# Mutations at the interface of a minibinder and a Sphingomonas MmcQ/YjbR protein

The binder covers a surface of the Sphingomonas MmcQ/YjbR family DNA-binding protein that comprises a leucine- and proline-containing stretch near the N-terminus, a helix with several charged side chains, and a glycine-rich C-terminal tail. All structures and mutational effects described here come from computation, not from experiment.

Target sequence: MSEWLDRVRETALLLPGAAEQGDGDDRAFCVEGKPFARVDGDALSVRTADGWTPVSVEGDVDWRLVEDAIARGWELTAPRDLLEAGGR

Starting 71-residue minibinder: SIPELIRELEGFIPAIVDSIRRYLEVAARRMSPEQRRELYRRVGVVFKGADGIPGRAVFKQVREIAREVQQ

Each round mutates the baseline, the best design so far. Residues belong to the binder unless identified as the target's.

## The target's N-terminal stretch and tail

In round 1, predicted binding strength shrinks for the F12L/S19W/P54F variant. In the baseline, F12 rests on target G87, P54 grazes the tail, and S19 hydrogen-bonds to the backbone of target L14 beside target P16. The variant has no reliable modelled placement. Tryptophan may be too bulky for the serine's site, but its effect is not isolated.

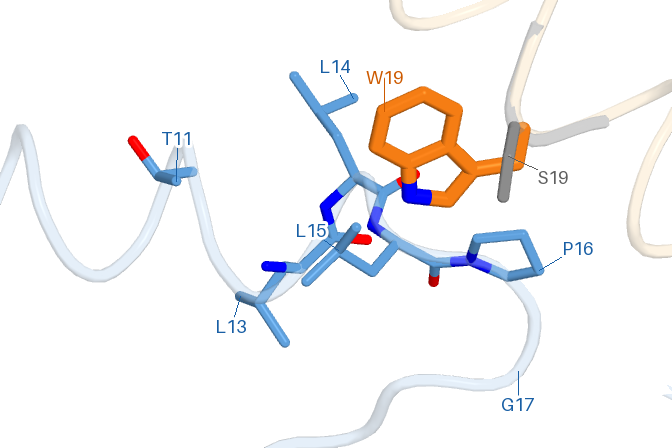
S19W is overlaid on the earlier pose near target L14 and P16, with the old side chain gray, the new one orange and target residues blue. The close-ups each come from a single predicted structure, whose polar contacts are dashed; the description keeps to bonds found in a majority of the models.

Carrying E8W and I16R in round 2, the binder is impaired in predicted binding relative to the baseline. The E8 backbone originally hydrogen-bonds to target R88, while I16 sits against target P16 and L82. No dependable complex emerges, possibly because a charged arginine suits that nonpolar patch poorly.

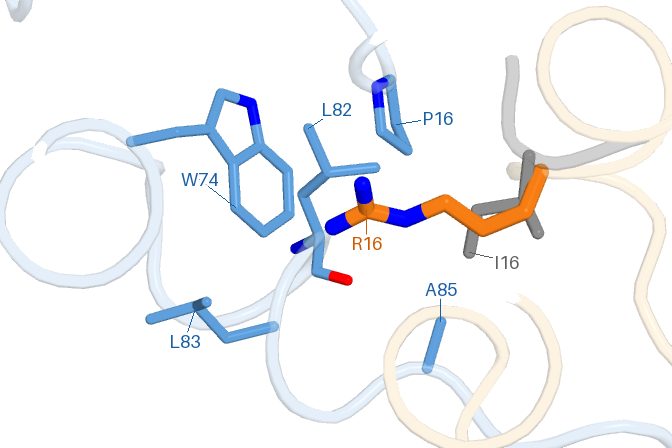
I16R is overlaid on the earlier pose near target P16, W74 and L82.

With E8D and R63L in round 3, predicted binding weakens. E8D shortens the acidic side chain near target R88, and R63L removes a helix 4 charge that only brushes target L15 and A71. The variant's position is uncertain, and these modest contacts do not explain the loss.

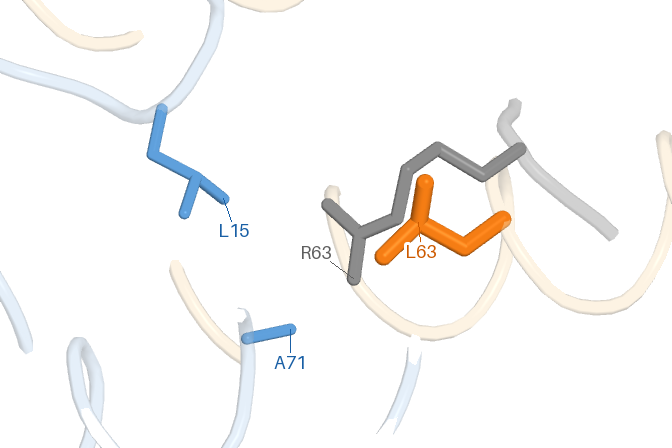
R63L is shown with target L15 and A71.

Should round 4's L9V and R22Y be adopted, the target is expected to be held more weakly. L9 only skims target R88, whereas R22 lies against target L14 and hydrogen-bonds to the backbone of target L13. Tyrosine may fail to reproduce that bond, although there is no trustworthy pose to inspect. The starting design remains the baseline.

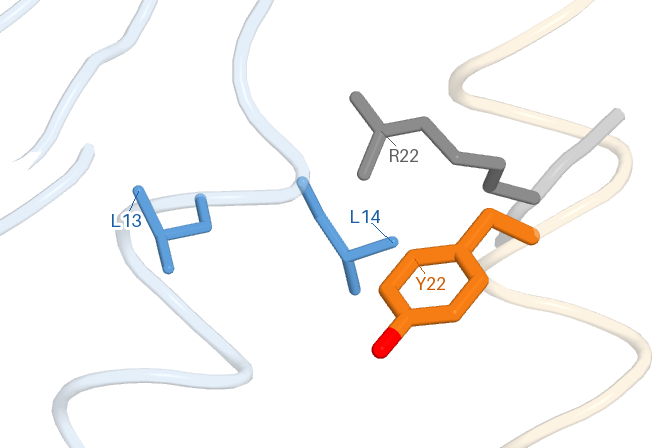
R22Y is shown with target L13 and L14.

## The patch around target W74 and P16

Carrying I13P and R56W in round 5, the binder is predicted to attach far more firmly. In its loop, P13 keeps the isoleucine's contact with target A85. On helix 4, R56 lies against target W74 and L83, bonding to the latter's backbone and forming a salt bridge with target E75. W56 still touches these residues, hydrogen-bonds to target E75, and also reaches target L15, P16 and A71. The broad indole plausibly fills this largely nonpolar site better.

Elsewhere, K60 takes up a salt bridge with target E75, and F12 and P54 gain contacts with target G86 and E84, respectively. D51 loses its salt bridge to target R88, I53 its backbone bond to target G87, and F59 its contact with target P16. Both mutations enter the baseline.

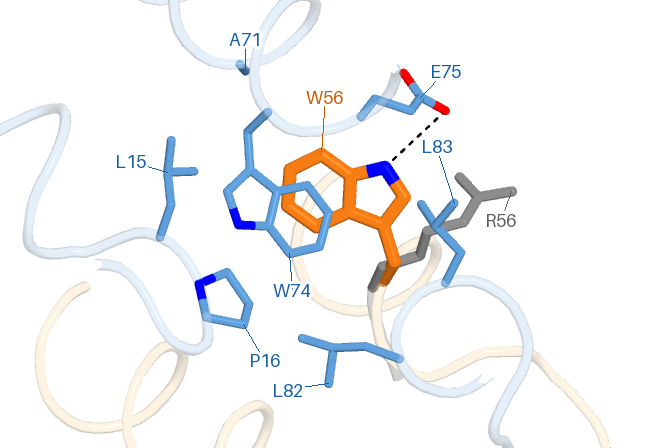
R56W is shown among target L15, P16, A71, W74, E75 and L83.

For the A50Y/W56S variant of round 6, computed binding strength falls sharply. Loop residue A50 has no lasting target contact, while serine is too small to span the surface that W56 covers. W56S is thus the likelier cause, though the variant cannot be placed reliably.

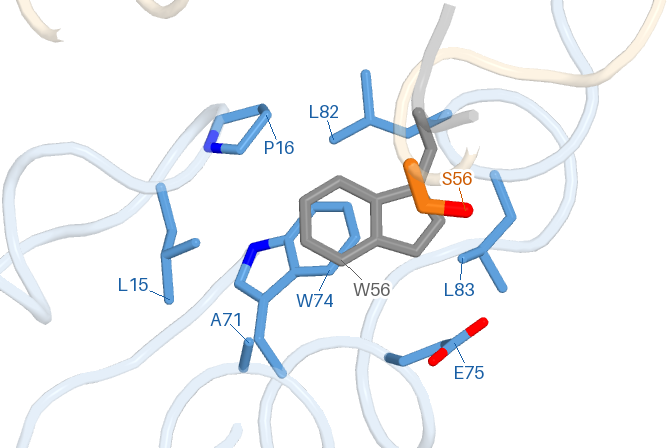
W56S is overlaid on the earlier pose near target L15, W74, E75 and L83.

Carrying I16L, S19F and R22L in round 7, the binder is greatly impaired in predicted binding. These helix 2 mutations reshape the side chain against target P16 and L82 and remove the groups that bond to the backbone of target L13 and L14. No well-defined complex results, suggesting that nonpolar bulk cannot replace those hydrogen bonds.

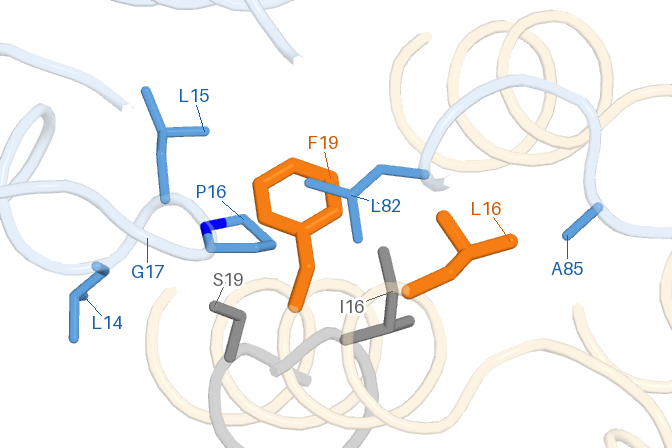
S19F and I16L are shown with target L14, P16 and L82.

## The margins of the interface

With Y23T in round 8, predicted binding improves. The helix 2 tyrosine lightly touches target L14 and E67, and threonine keeps only the first of these. The gain belongs to this single mutation, although the contacts do not explain it. T23 joins the baseline.

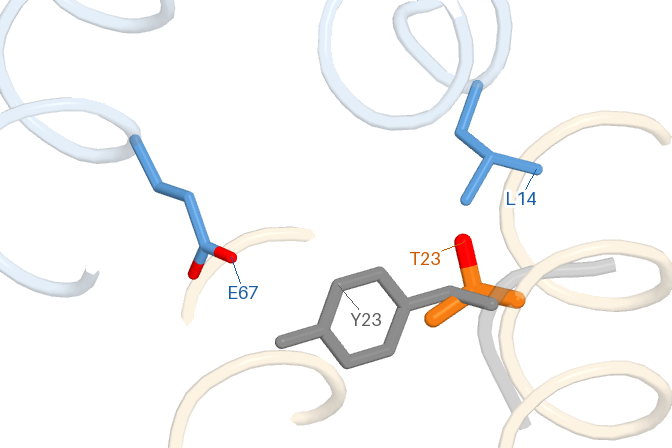
Y23T is shown with target L14 and E67.

Should round 9's E8Y and A15E be adopted, the target is expected to be held about equally tightly. Position 8 loses its backbone bond to target R88, while E15 on helix 2 settles against target P16 and G17, which alanine only grazes. The effects may cancel, and the baseline stays as it is.

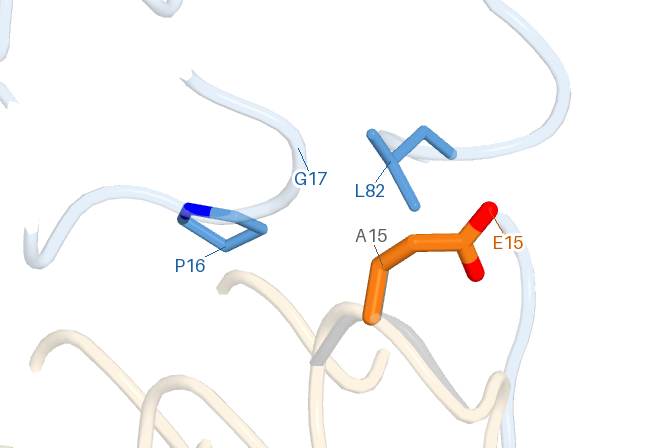
A15E is shown with target P16, G17 and L82.

Carrying K48Y in round 10, the binder is predicted to attach with similar firmness. Neither side chain at this helix 3 position engages the target consistently, which fits the neutral result. The mutation is not kept.

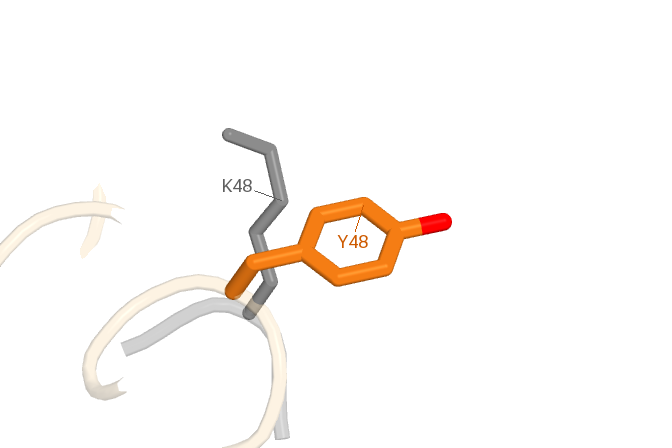
K48Y is shown with no target residue near enough to draw.

For the A15E/F47L/Q70L variant of round 11, modelled binding strength grows. E15 now lies against target P16, G17 and L82, while positions 47 and 70 make no persistent contact in either baseline or variant. E64 gains a salt bridge to target R64, although R67 also comes near that like charge. Glutamate's longer reach may help, but A15E also appears in the neutral round 9 and cannot take sole credit. All three mutations are carried forward.

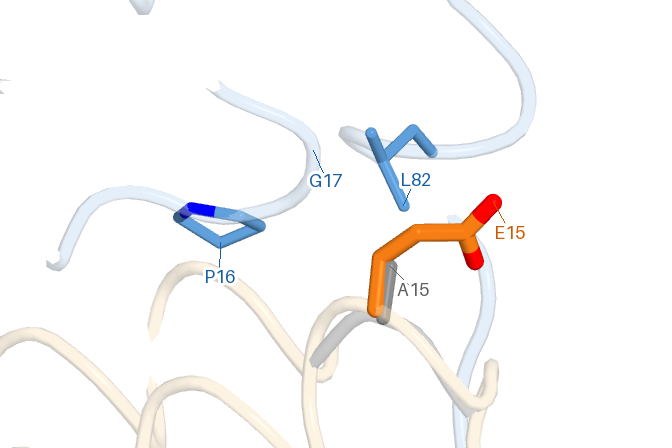
A15E is shown beside target P16, G17 and L82.

## Binder helix 2 and the preceding loop

Carrying P13T and T23W in round 12, the binder is strongly impaired in predicted binding. P13 by now touches target L82 and A85, but threonine keeps only the latter. W23 leans on target L14 and I53 regains its bond to target G87, yet E15 loses target G17 and P54 loses target E84. A looser loop or added bulk at position 23 may shift the binder.

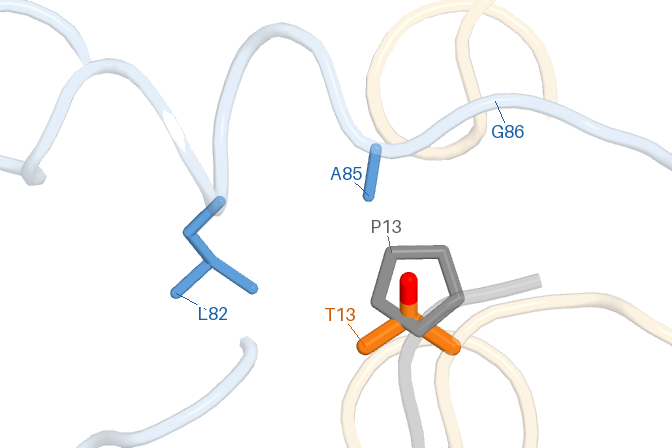
P13T is shown with target L82, A85 and G86.

With R22Y and K60I in round 13, predicted binding weakens greatly. The mutations replace the arginine bonded to the backbone of target L13 and the lysine paired with target E75. As with every variant lacking R22, no reliable pose is found, which suggests a role for that arginine, though it is never changed alone.

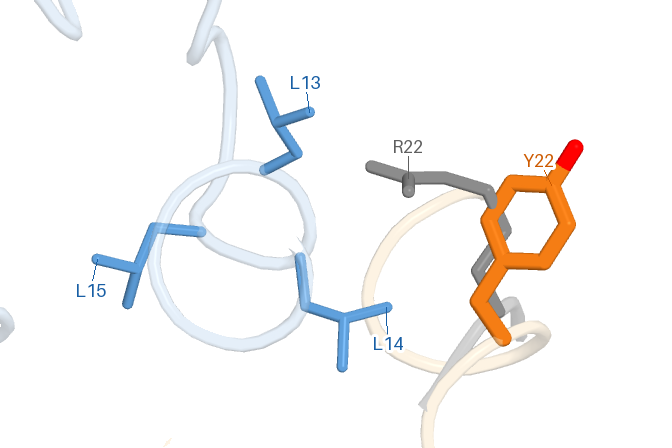
R22Y is shown with target L13, L14 and L15.

Should round 14's F12H and T23Y be adopted, the target is expected to be held more weakly. H12 preserves the contacts with target G86 and G87 and adds a hydrogen bond to the latter's backbone, while Y23 bonds to target E67. However, E64 loses its salt bridge to target R64, and R30 approaches the like-charged target R7. These shifts may outweigh the new bonds, and the result agrees with round 8's preference for threonine.

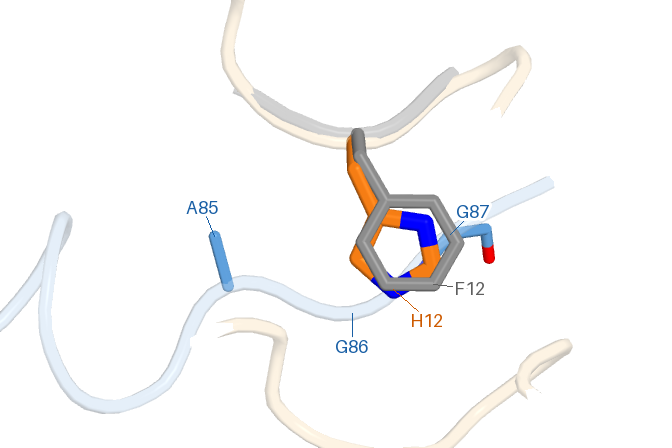
F12H is shown with target A85, G86 and G87.

## The target's charged helical surfaces

Carrying R30V, E64R and Q71D in round 15, the binder is predicted to attach less firmly. The salt bridges from R30 to target E10 and from E64 to target R64 disappear, along with Q71's faint touch on target R64. W56 also loses contact with target A71. Lost charge pairing is a plausible cause.

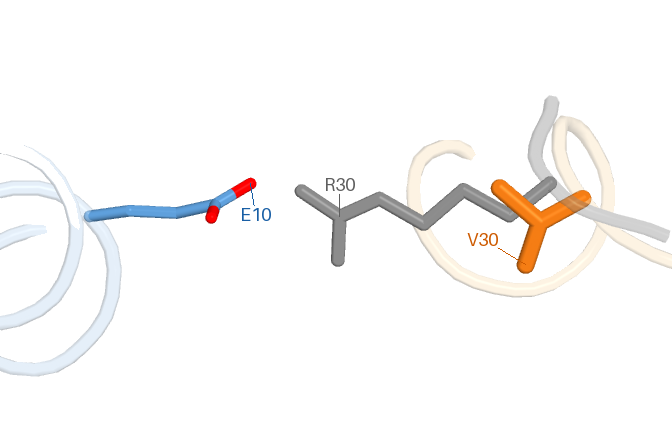
R30V is shown with target E10.

For the D51E/R67W variant of round 16, computed binding strength drops steeply. Either acid at position 51 merely brushes target R88. On helix 4, W67 lies against target W63, R64 and E67 and hydrogen-bonds to the last, but forfeits arginine's salt bridges to target E67 and D68 and its bond to the backbone of target R64. This acidic site appears to favor positive charge over aromatic surface.

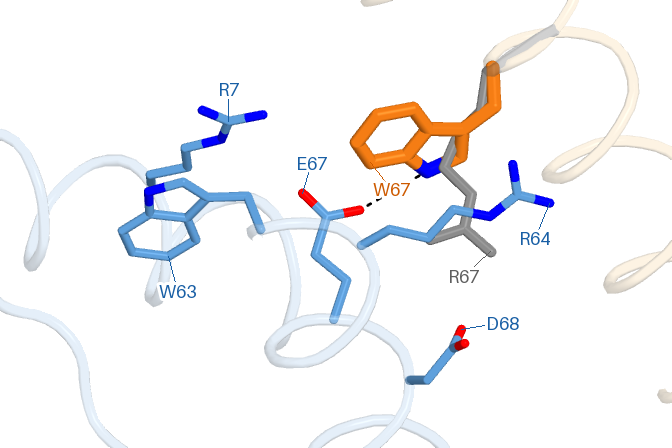
R67W is shown with target W63, R64, E67 and D68.

Carrying E10R, S19A and R67W in round 17, the binder is severely impaired in predicted binding. R10 brings a positive charge against target R88, which the glutamate only grazes. A19 keeps touching target P16 but cannot make serine's hydrogen bond, and W67 again gives up the salt bridges, resting only on target R64. Each change could contribute.

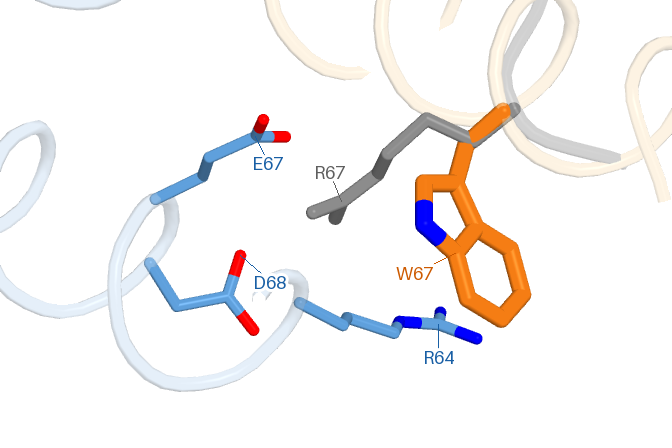
R67W is shown with target R64, E67 and D68.

With W56R and L70Q in round 18, predicted binding weakens greatly. Arginine recovers its original contacts, including the salt bridge to target E75, which K60 loses. It does not cover target L15, P16 or A71. Position 70 has no stable target contact either way, so the result points to W56 as the likely main source of round 5's gain.

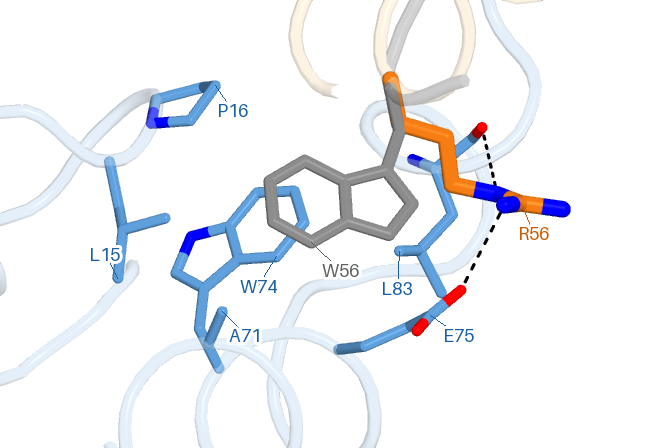
W56R is shown among target L15, P16, A71, W74, E75 and L83.

## The whole interface

The best design is that of round 11, combining I13P, A15E, Y23T, F47L, R56W and Q70L. It is predicted to bind far better than the starting design, and its interface is modelled with confidence.

Final sequence: SIPELIRELEGFPPEIVDSIRRTLEVAARRMSPEQRRELYRRVGVVLKGADGIPGWAVFKQVREIAREVLQ

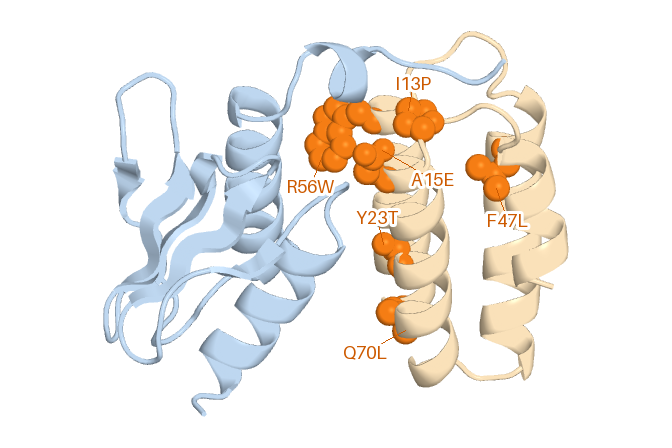
The final complex is shown with the target pale blue, the binder pale orange and the side chains that differ from the start as orange spheres.

The predictions favor tryptophan at position 56, spanning the surface from target L15 and P16 to target W74 and L83. Nonpolar F12, P13, I16 and F59 extend the packing, helped by the long side chain of E15, while the G55 backbone bonds to target A85. Hydrogen-bond donors S19 and R22 suit the backbone of target L14 and L13. Complementary charges complete the interface: R30 with target E10, K60 with target E75, R63 with target D68, E64 with target R64, and R67 with target E67 and D68. At position 23, threonine is preferred to a large aromatic residue.

The predictions disfavor serine or arginine at position 56, arginine at position 16, and trading the polar contacts at positions 19, 22 and 67 for hydrophobic surface. Most of these preferences are inferred from mutations made in combination.